The binder covers a largely helical surface of an HTH hxlR-type domain-containing protein, where leucine, methionine and aromatic side chains lie alongside lysines, glutamines and acidic residues. The starting design is a minibinder of 76 residues. All structures and outcomes described here reflect how a structure prediction model sees the interface, and none comes from an experiment.

Target sequence: MLPKTPSIRCPLGVISVGGKIKLNIGWYLLNGPKRFGDLLRLMPETSRQMLTLQLRDLEQLGIIERKVFPQIPARVEYSLSEYGKGLEPMLRQMQQWEEEFPWILR

Starting binder sequence: QSISDLLAELFEAMLYEIAGNHDSPNKKTVKEALKELKKAMKENGVDDEAIEFIDDFVEAFKEEKEKSKEYRKKLQ

Computed backbone of the complex, before any changes:
């Protein structure tokens, strides 16, 4: 059997892309619940598929909650869990780094 | 790898370690990711003051990890 599929060219590395998306999700949810479309618009470089994967990971880690509201069509919101809100100091430290040293994170 | 990429890898490793989950997509430990990040910052001429902010981040991580342990014990 011939080996691997050629690597798909991602603008950012897969691992680093996932971590950056998780960081941004945590950051945006500090301001309250967001719908999938809201998060996607806040992160225009991110595909729907990639955002779905990262949200699933964060939900499995217990950091975010997914809530379905009883309406038609159904409204789905993501928010930080009580546990996830405990990450606020870490998220603020990263935001402070970006603001004080923007050349480091580019 | 850029400094931004390495910071994201550190953050992701911290999330999984805080949750007590060993299945991080990034196989680096927090310790390994931190070492690589600091090395890259130094190699790129980052000021010692900016590098010292990482120590504050590590302290926040240690505190959250301890809180997470206590939270999980109370749920048991």
């Amino acid at each position: 059997m011939l080996p691997k599929t050629p690597s798909i060219r991602c603008p950012l590395g897969v691992i680093s892309v996932g971590g950056k998306i998780k960081l941004n999700i945590g950051w945006y949810l500090l301001n309250g619940p967001k719908r999938f479309g809201d998060l996607l618009r806040l992160m225009p470089e991110t595909s729907r598929q990639m955002l779905t994967l990262q949200l699933r990971d964060l939900e499995q880690l217990g950091i975010i909650e997914r809530k379905v509201f009883p309406q038609i069509p159904a409204r789905v919101e993501y928010s930080l869990s009580e546990y996830g809100k405990g990450l606020e100091p870490m998220l603020r430290q990263m935001q402070q780094w970006e603001e004080e040293f923007p050349w480091i994170l580019r | 790898q850029s400094i931004s990429d390495l910071l994201a890898e550190l953050f992701e490793a911290m999330l999984y370690e805080i949750a007590g989950n060993h299945d991080s997509p990034n196989k680096k430990t927090v310790k390994e990711a931190l070492k690589e990040l600091k090395k890259a910052m130094k190699e790129n001429g980052v000021d010692d003051e900016a590098i010292e902010f990482i120590d504050d981040f590590v302290e926040a991580f240690k505190e959250e990890k301890e809180k997470s342990k206590e939270y999980r014990k109370k749920l048991q």

The binder meets the target mainly through helices 1 and 3. Binder helix 1 lies against target residues including Lys20, Lys22, Leu23 and Leu61, while helix 3 follows the target from Tyr83 to Phe101. Both reach target Met90 and Met94. Each variant is made from, and compared with, the running best, initially the starting design.

Variant 1 combines A8L, V46I and S68K, and its predicted binding is weaker. In helix 1, Leu8 trades target Gly19 for Leu23, while loop residue Ile46 stays against target Ile104. In helix 3, Lys68 still touches target Tyr83 but lacks the serine's hydrogen bond. The salt bridge from binder Asp5 to target Lys20 also disappears. These polar losses may explain the decline, though no single mutation can be blamed.

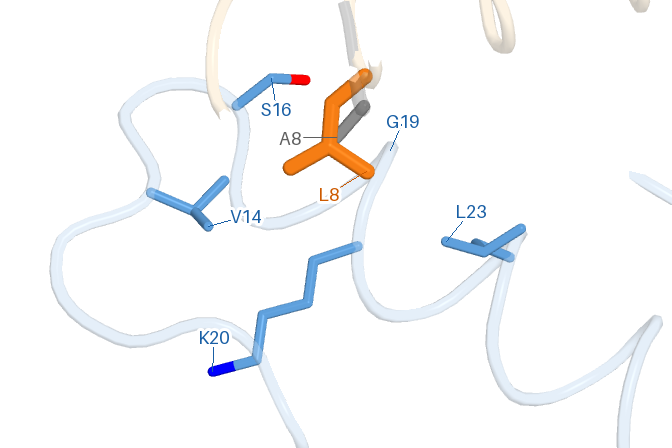
The A8L site near target Gly19, Lys20 and Leu23, with the old side chain in gray, the new one in orange and target residues in blue. Each close-up shows one of several predicted models, with close polar atoms joined by dashes; the text follows the consensus of the predictions, so the two can differ.

Variant 2 carries Y16N and F61V. Predicted binding is far weaker, and the binder can no longer be placed reliably. In the running best, Tyr16 of helix 1 rests on target Leu61, and the binder's own Phe61, in helix 3, grazes target Met90. Shrinking both aromatics may remove nonpolar cover or loosen the binder's fold.

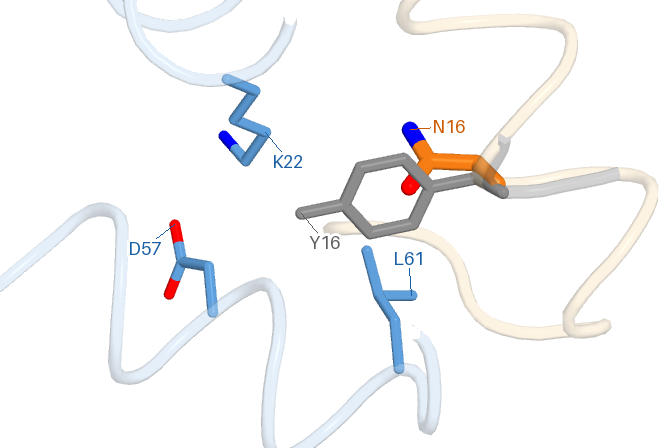
The Y16N site with target Lys22, Asp57 and Leu61.

In variant 3, the helix 1 pair F11Q and E12R is predicted to be strongly deleterious, leaving no dependable bound arrangement. The original Phe11 sits among target Leu23, Met90, Leu91 and Met94, and binder Glu12 forms a salt bridge with target Lys22. Glutamine would bring a polar amide into that hydrophobic patch, and arginine would face a like charge, so either could be responsible.

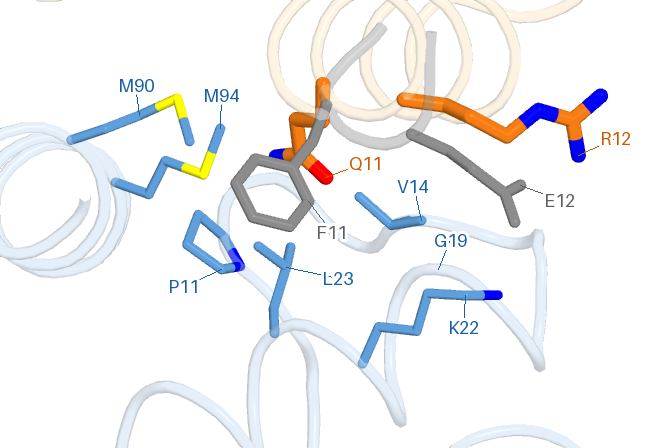
F11Q and E12R beside target Lys22, Leu23, Met90 and Met94.

With F11V, L15E and F57W, variant 4 shows greatly reduced predicted binding, and its position on the target is uncertain. Valine has less reach than Phe11, and glutamate puts a charge where Leu15 meets target Lys22, Ile63 and Leu87. In helix 3, tryptophan adds bulk where Phe57 lies on target Met90 and Met94. A cavity, a buried charge and crowding are all plausible causes.

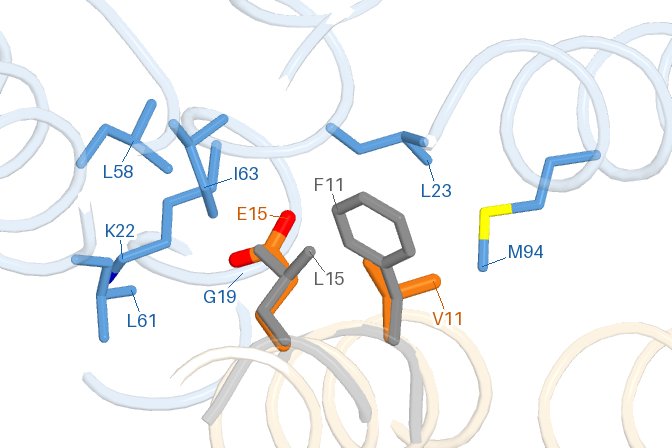
L15E and F11V, laid onto the earlier design's pose, near target Lys22, Leu23, Ile63 and Met94.

Variant 5 introduces F11Y and A50F, which together weaken predicted binding. Tyr11 keeps the phenylalanine's partners and adds target Lys22, while Phe50 in helix 3 extends beyond target Phe101 to Trp97 and Ile104. The binder shifts, however, separating its Leu7, Ile18 and Val46 from target Met94, Met90 and Ile104, respectively. The added bulk seems to gain local contact at the expense of the overall fit.

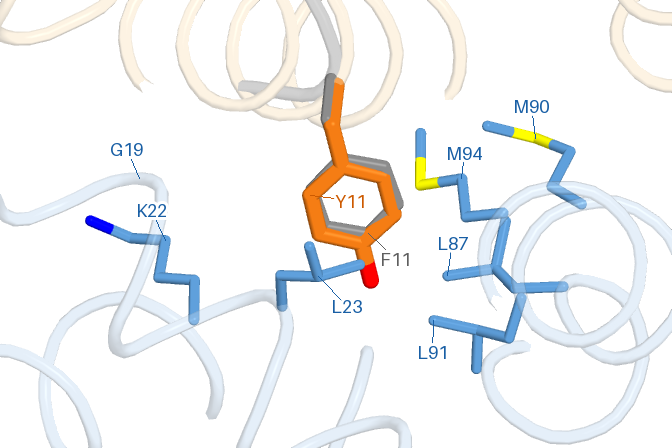
F11Y among target Lys22, Leu23, Met90, Leu91 and Met94.

For variant 6, with Y16M, F53V and E64H, predicted binding is reduced. Met16 only brushes target Leu61. In helix 3, Phe53 spans target Gln96, Trp97, Glu100 and Phe101, whereas valine reaches just Gln93 and Trp97. Binder His64 gains a hydrogen bond to the backbone of target Gly86, but the binder moves and its Ser68 loses the one to target Tyr83. The lost aromatic packing probably outweighs the gain.

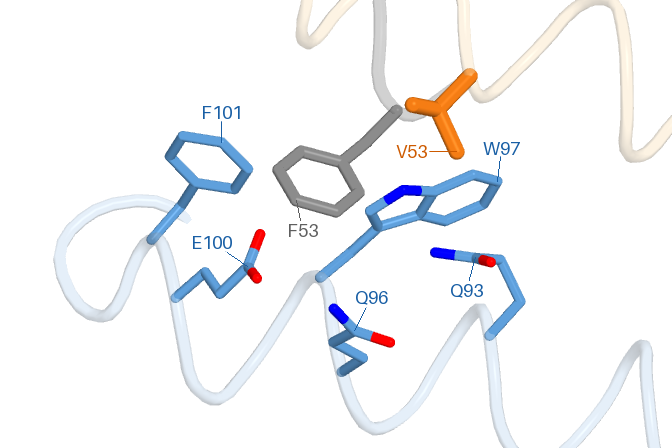
F53V opposite target Gln93, Gln96, Trp97, Glu100 and Phe101.

Variant 7 combines V46E, F57L and E64R, and its predicted binding is stronger. Glu46 gives up the valine's contact with target Ile104 and only grazes Trp103, while binder Leu57 retains target Met90 and Met94. Where Glu64 touches only target Gly86, arginine also reaches Leu87 and Met90. Its long side chain may cover this nonpolar stretch better, although its effect is not isolated. All three mutations enter the running best.

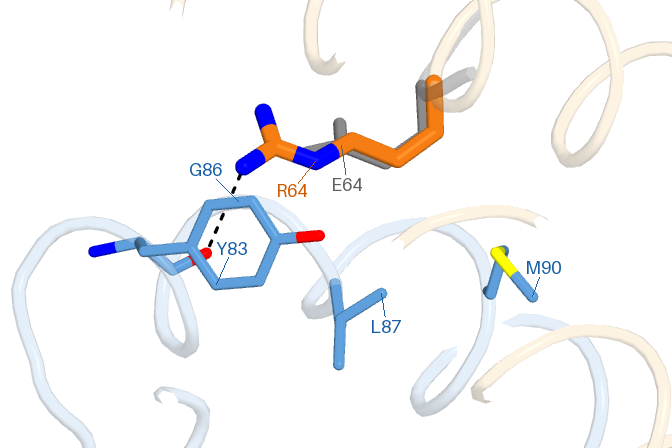
E64R alongside target Tyr83, Gly86, Leu87 and Met90.

F11W and R64A, paired in variant 8, are predicted to be deleterious. Trp11 meets the same target residues as Phe11, which now include Lys22, so the larger ring finds no new partner. Ala64 keeps target Met90 but loses Gly86 and Leu87, and binder Ala60 picks up target Pro89. The shorter reach at position 64 is a plausible cost, as is a poorer fit of the tryptophan.

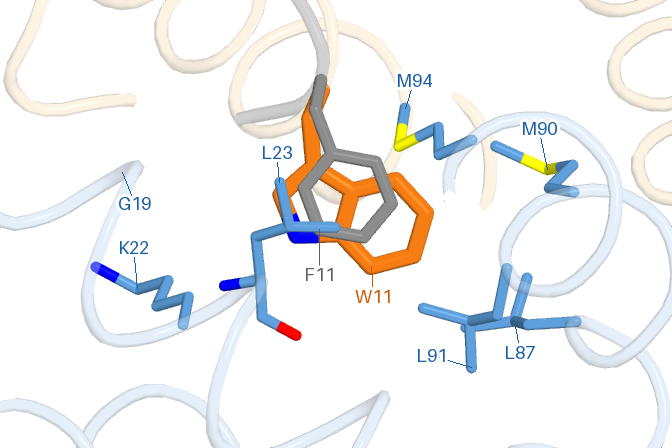
F11W surrounded by target Lys22, Leu23, Met90, Leu91 and Met94.

Variant 9 carries A8F alone, and predicted binding is essentially unchanged. Phe8 keeps target Gly19 and Lys20 and adds Ser16, Leu23 and Met94. Elsewhere the binder gains some packing but loses its Asp5 salt bridge to target Lys20 and its Ser68 hydrogen bond to target Tyr83. These changes may cancel, and the mutation is not kept.

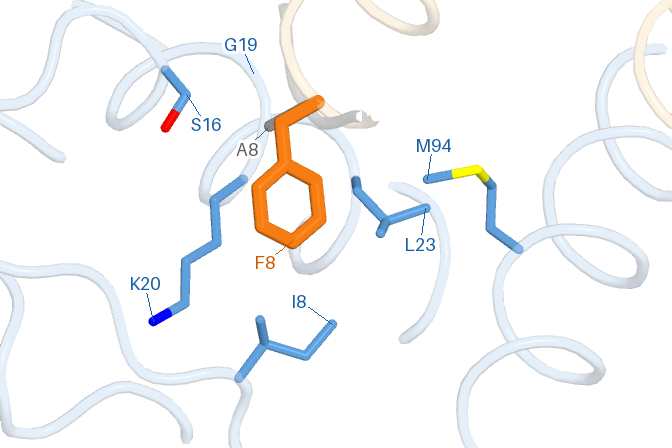
A8F next to target Ser16, Gly19, Lys20, Leu23 and Met94.

The mutation in variant 10, D48E, is predicted to be neutral. Neither acid makes a lasting contact with the target from this helix 3 position, and the charge is conserved. Binder Phe53 gains a contact with target Gln96 to no evident effect, so variant 7 remains the running best.

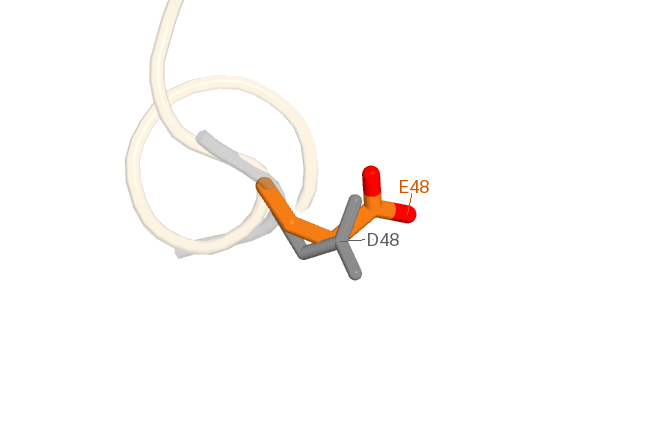
The D48E site, with no target residue near enough to be drawn.

Variant 11 brings together F11L, Y16H and R64A, and predicted binding is weaker. Leu11 keeps target Leu23 and Met94 but exchanges Lys22, Met90 and Leu91 for Gly19 and Lys20. Binder His16 still lies on target Leu61, whereas Ala64 only skims the surface that arginine covers. The binder's Asp5 salt bridge is also lost. Thinner packing around target Met90, from both helices, is a likely contributor.

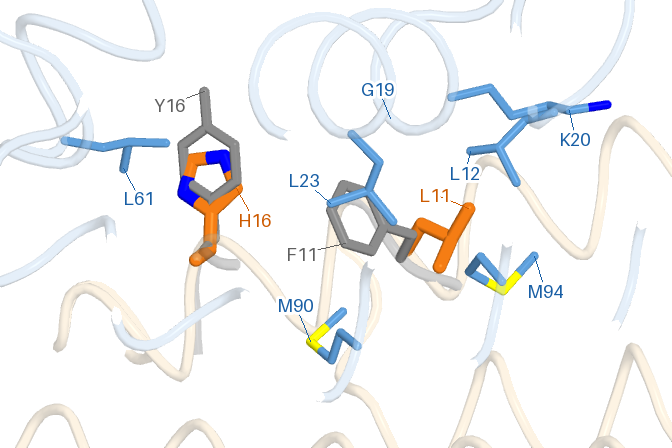
F11L and Y16H with target Gly19, Lys20, Leu23, Leu61, Met90 and Met94.

In variant 12, M14E and A60G reduce predicted binding. Glu14 in helix 1 still touches target Met90, but sets a carboxylate beside a nonpolar side chain. Gly60 loses the alanine's light contact with target Met90 and Gln93 and may make helix 3 less stable. Binder Leu15 and Ile18 also part from target Leu87 and Met90, respectively, suggesting a looser hydrophobic center.

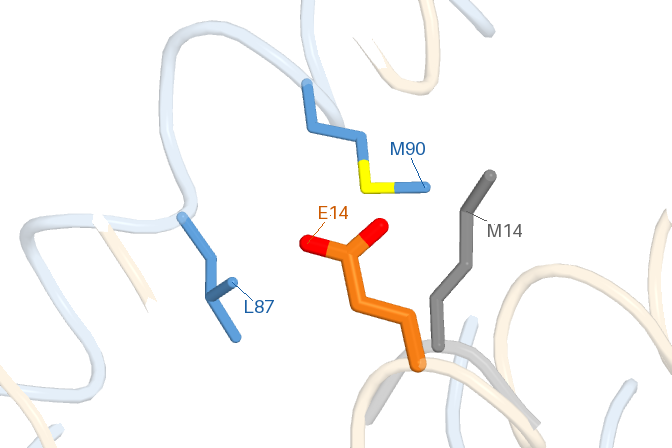
M14E beside target Leu87 and Met90.

Variant 13 makes the single mutation A60L, and predicted binding is improved. Alanine hardly reaches target Met90 and Gln93, whereas leucine settles against both and against Pro89. Nearby, binder Phe53 gains a backbone hydrogen bond to target Gln93, which binder Leu57 now touches too. Leucine appears to fill unused space between helix 3 and the target, and this variant becomes the running best.

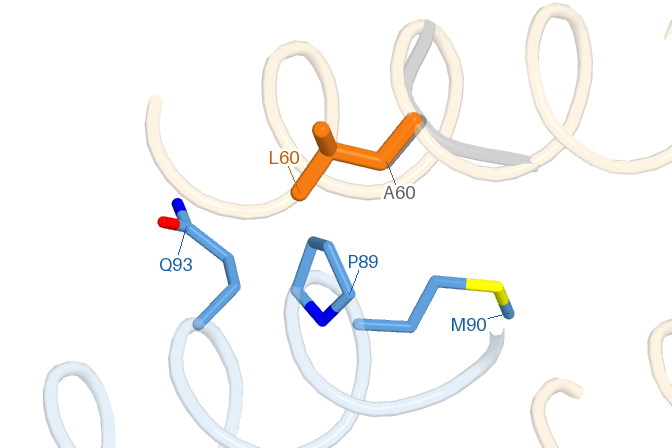
A60L facing target Pro89, Met90 and Gln93.

With L57V and L60V in variant 14, predicted binding is weaker. Val57 no longer reaches target Met90, Val60 no longer reaches target Gln93, and binder Phe53 loses its backbone hydrogen bond. Valine is nonpolar but is shorter than leucine and less suited to a helix, so hydrophobicity alone seems insufficient for this pair of positions.

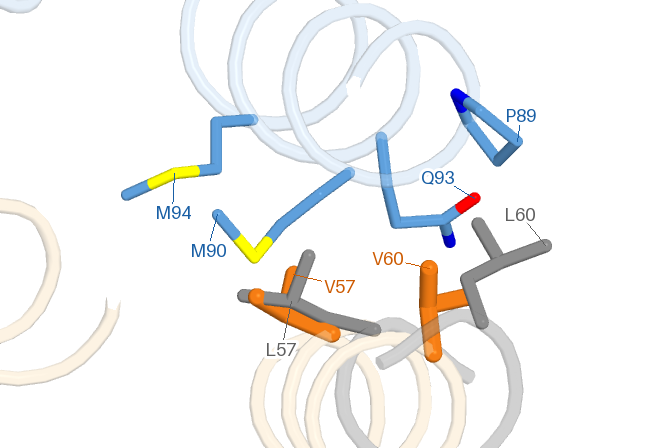
L57V and L60V with target Pro89, Met90, Gln93 and Met94.

Variant 15 alters the same positions with L57P and L60D, and predicted binding is far weaker. Pro57 holds only target Met90, and Asp60 has no stable partner. The binder shifts, making new contacts near its N terminus while its Ile18 leaves target Met90. Proline probably distorts helix 3, and a short, charged aspartate is a poor substitute for leucine's nonpolar surface.

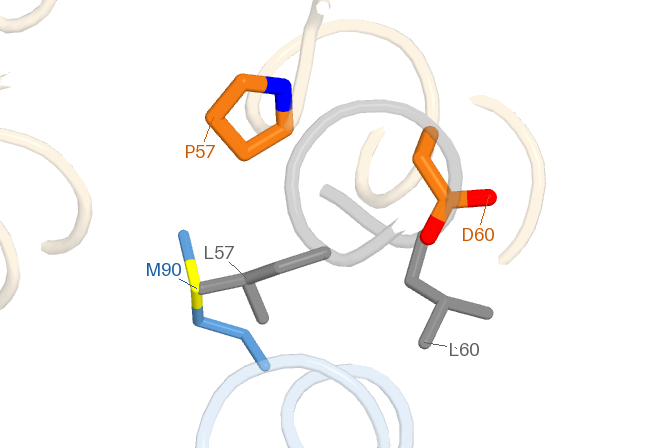
L57P and L60D near target Met90, with the old binder laid onto the new pose.

Variant 16 pairs D5E with A8F, a combination predicted to be beneficial. Glu5 rests on target Ser16 in place of the aspartate's salt bridge to target Lys20. Phe8 adds target Leu23 and Met94 to the alanine's contacts, and binder Leu15 and Ala19 gain target Lys22 and Leu61, respectively. Since A8F alone is neutral in variant 9, the gain may come from Glu5, or from Phe8 in the company of Glu5 or Leu60. Both mutations are carried forward.

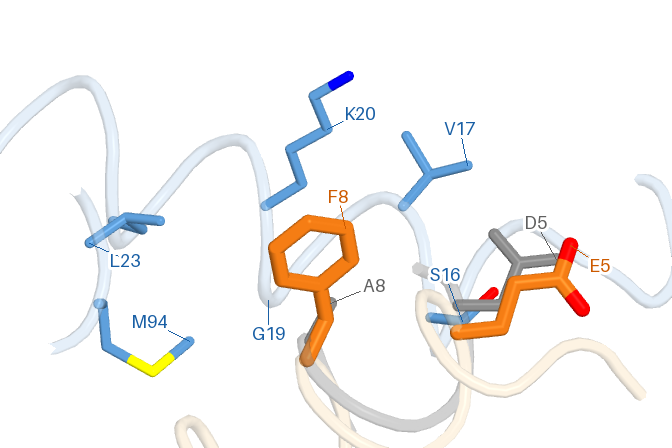
A8F and D5E beside target Ser16, Gly19, Lys20, Leu23 and Met94.

Variant 17 carries L15Y alone. Predicted binding is sharply reduced, and no trustworthy placement of the binder emerges. In the running best, Leu15 fits among target Lys22, Ile63 and Leu87. That site probably needs a compact nonpolar side chain and cannot accommodate a rigid ring with a hydroxyl, a reading also consistent with the glutamate in variant 4.

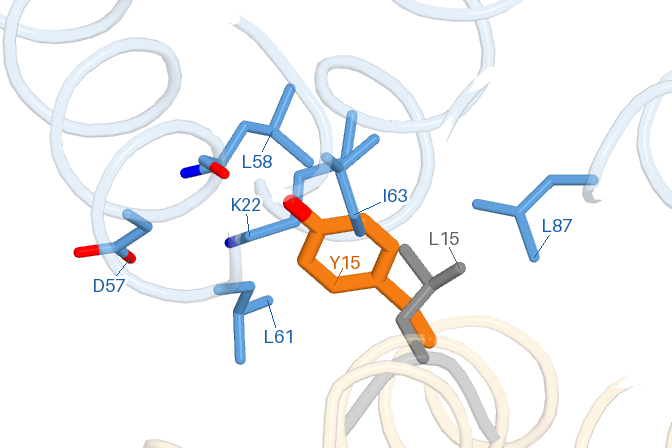
L15Y, laid onto the earlier design's pose, among target Lys22, Leu58, Leu61, Ile63 and Leu87.

For variant 18, with F8A and A50E, predicted binding is weaker. Ala8 retains only target Gly19, giving up Lys20, Leu23 and Met94, and binder Ala19 leaves target Leu61. Glu50 keeps target Phe101 and adds Trp103, but places a charge against aromatic rings. Either the missing phenylalanine or the new charge could account for the decline, and neither mutation is kept.

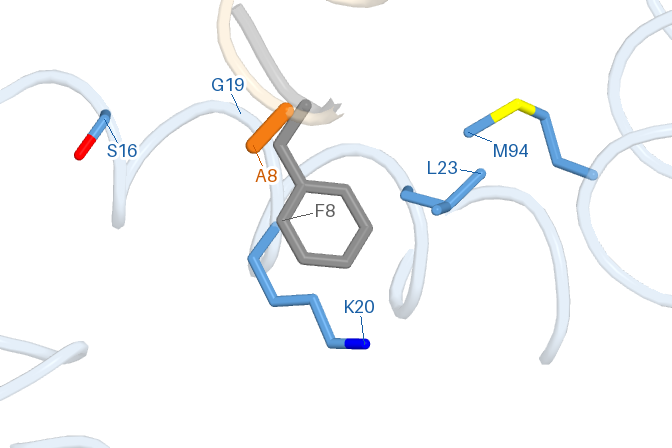
F8A near target Ser16, Gly19, Lys20, Leu23 and Met94.

The best design overall is variant 16, which differs from the start by D5E, A8F, V46E, F57L, A60L and E64R. Its predicted binding is far stronger than that of the starting design, and its interface is modelled with confidence.

Final binder sequence: QSISELLFELFEAMLYEIAGNHDSPNKKTVKEALKELKKAMKENGEDDEAIEFIDDLVELFKERKEKSKEYRKKLQ

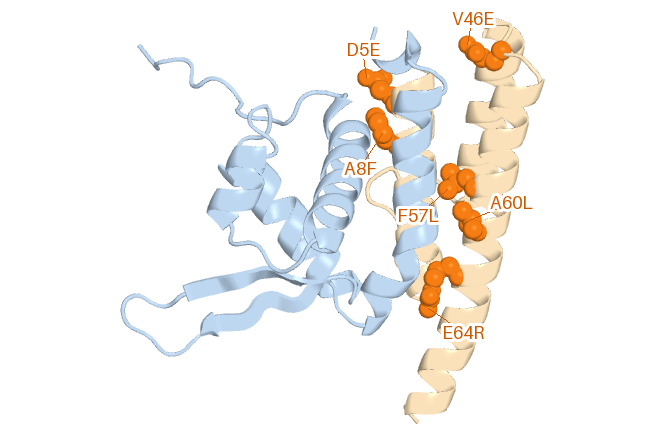
The whole final complex, with the target in pale blue, the binder in pale orange and the side chains that differ from the start as orange spheres.

The predictions favor a binder that covers target Met90 and Met94 with nonpolar side chains from two helices. On binder helix 1, this means phenylalanine at position 11, supported by Leu7, Met14 and Ile18, with a compact leucine at position 15 against target Ile63 and Leu87. Binder Glu12 supplies a countercharge for target Lys22, and Tyr16 covers target Leu61. Phenylalanine at binder position 8 extends the packing over target Leu23, though it is part of a predicted gain only alongside Glu5 and Leu60.

On binder helix 3, the favored pattern is an aromatic ring at position 53 against target Trp97 and Phe101, leucines at positions 57 and 60, and a long side chain such as arginine at position 64. Of these, only Leu60 has a predicted benefit shown in isolation.

The clearest substitution to avoid is tyrosine at binder position 15. Variants with several mutations also argue, less directly, against replacing the binder's Phe11 or Tyr16, reversing the charge at position 12, adding bulk at 50, placing acids at 14, 15, 50 or 60, and putting short or helix-breaking residues at 53, 57, 60 or 64.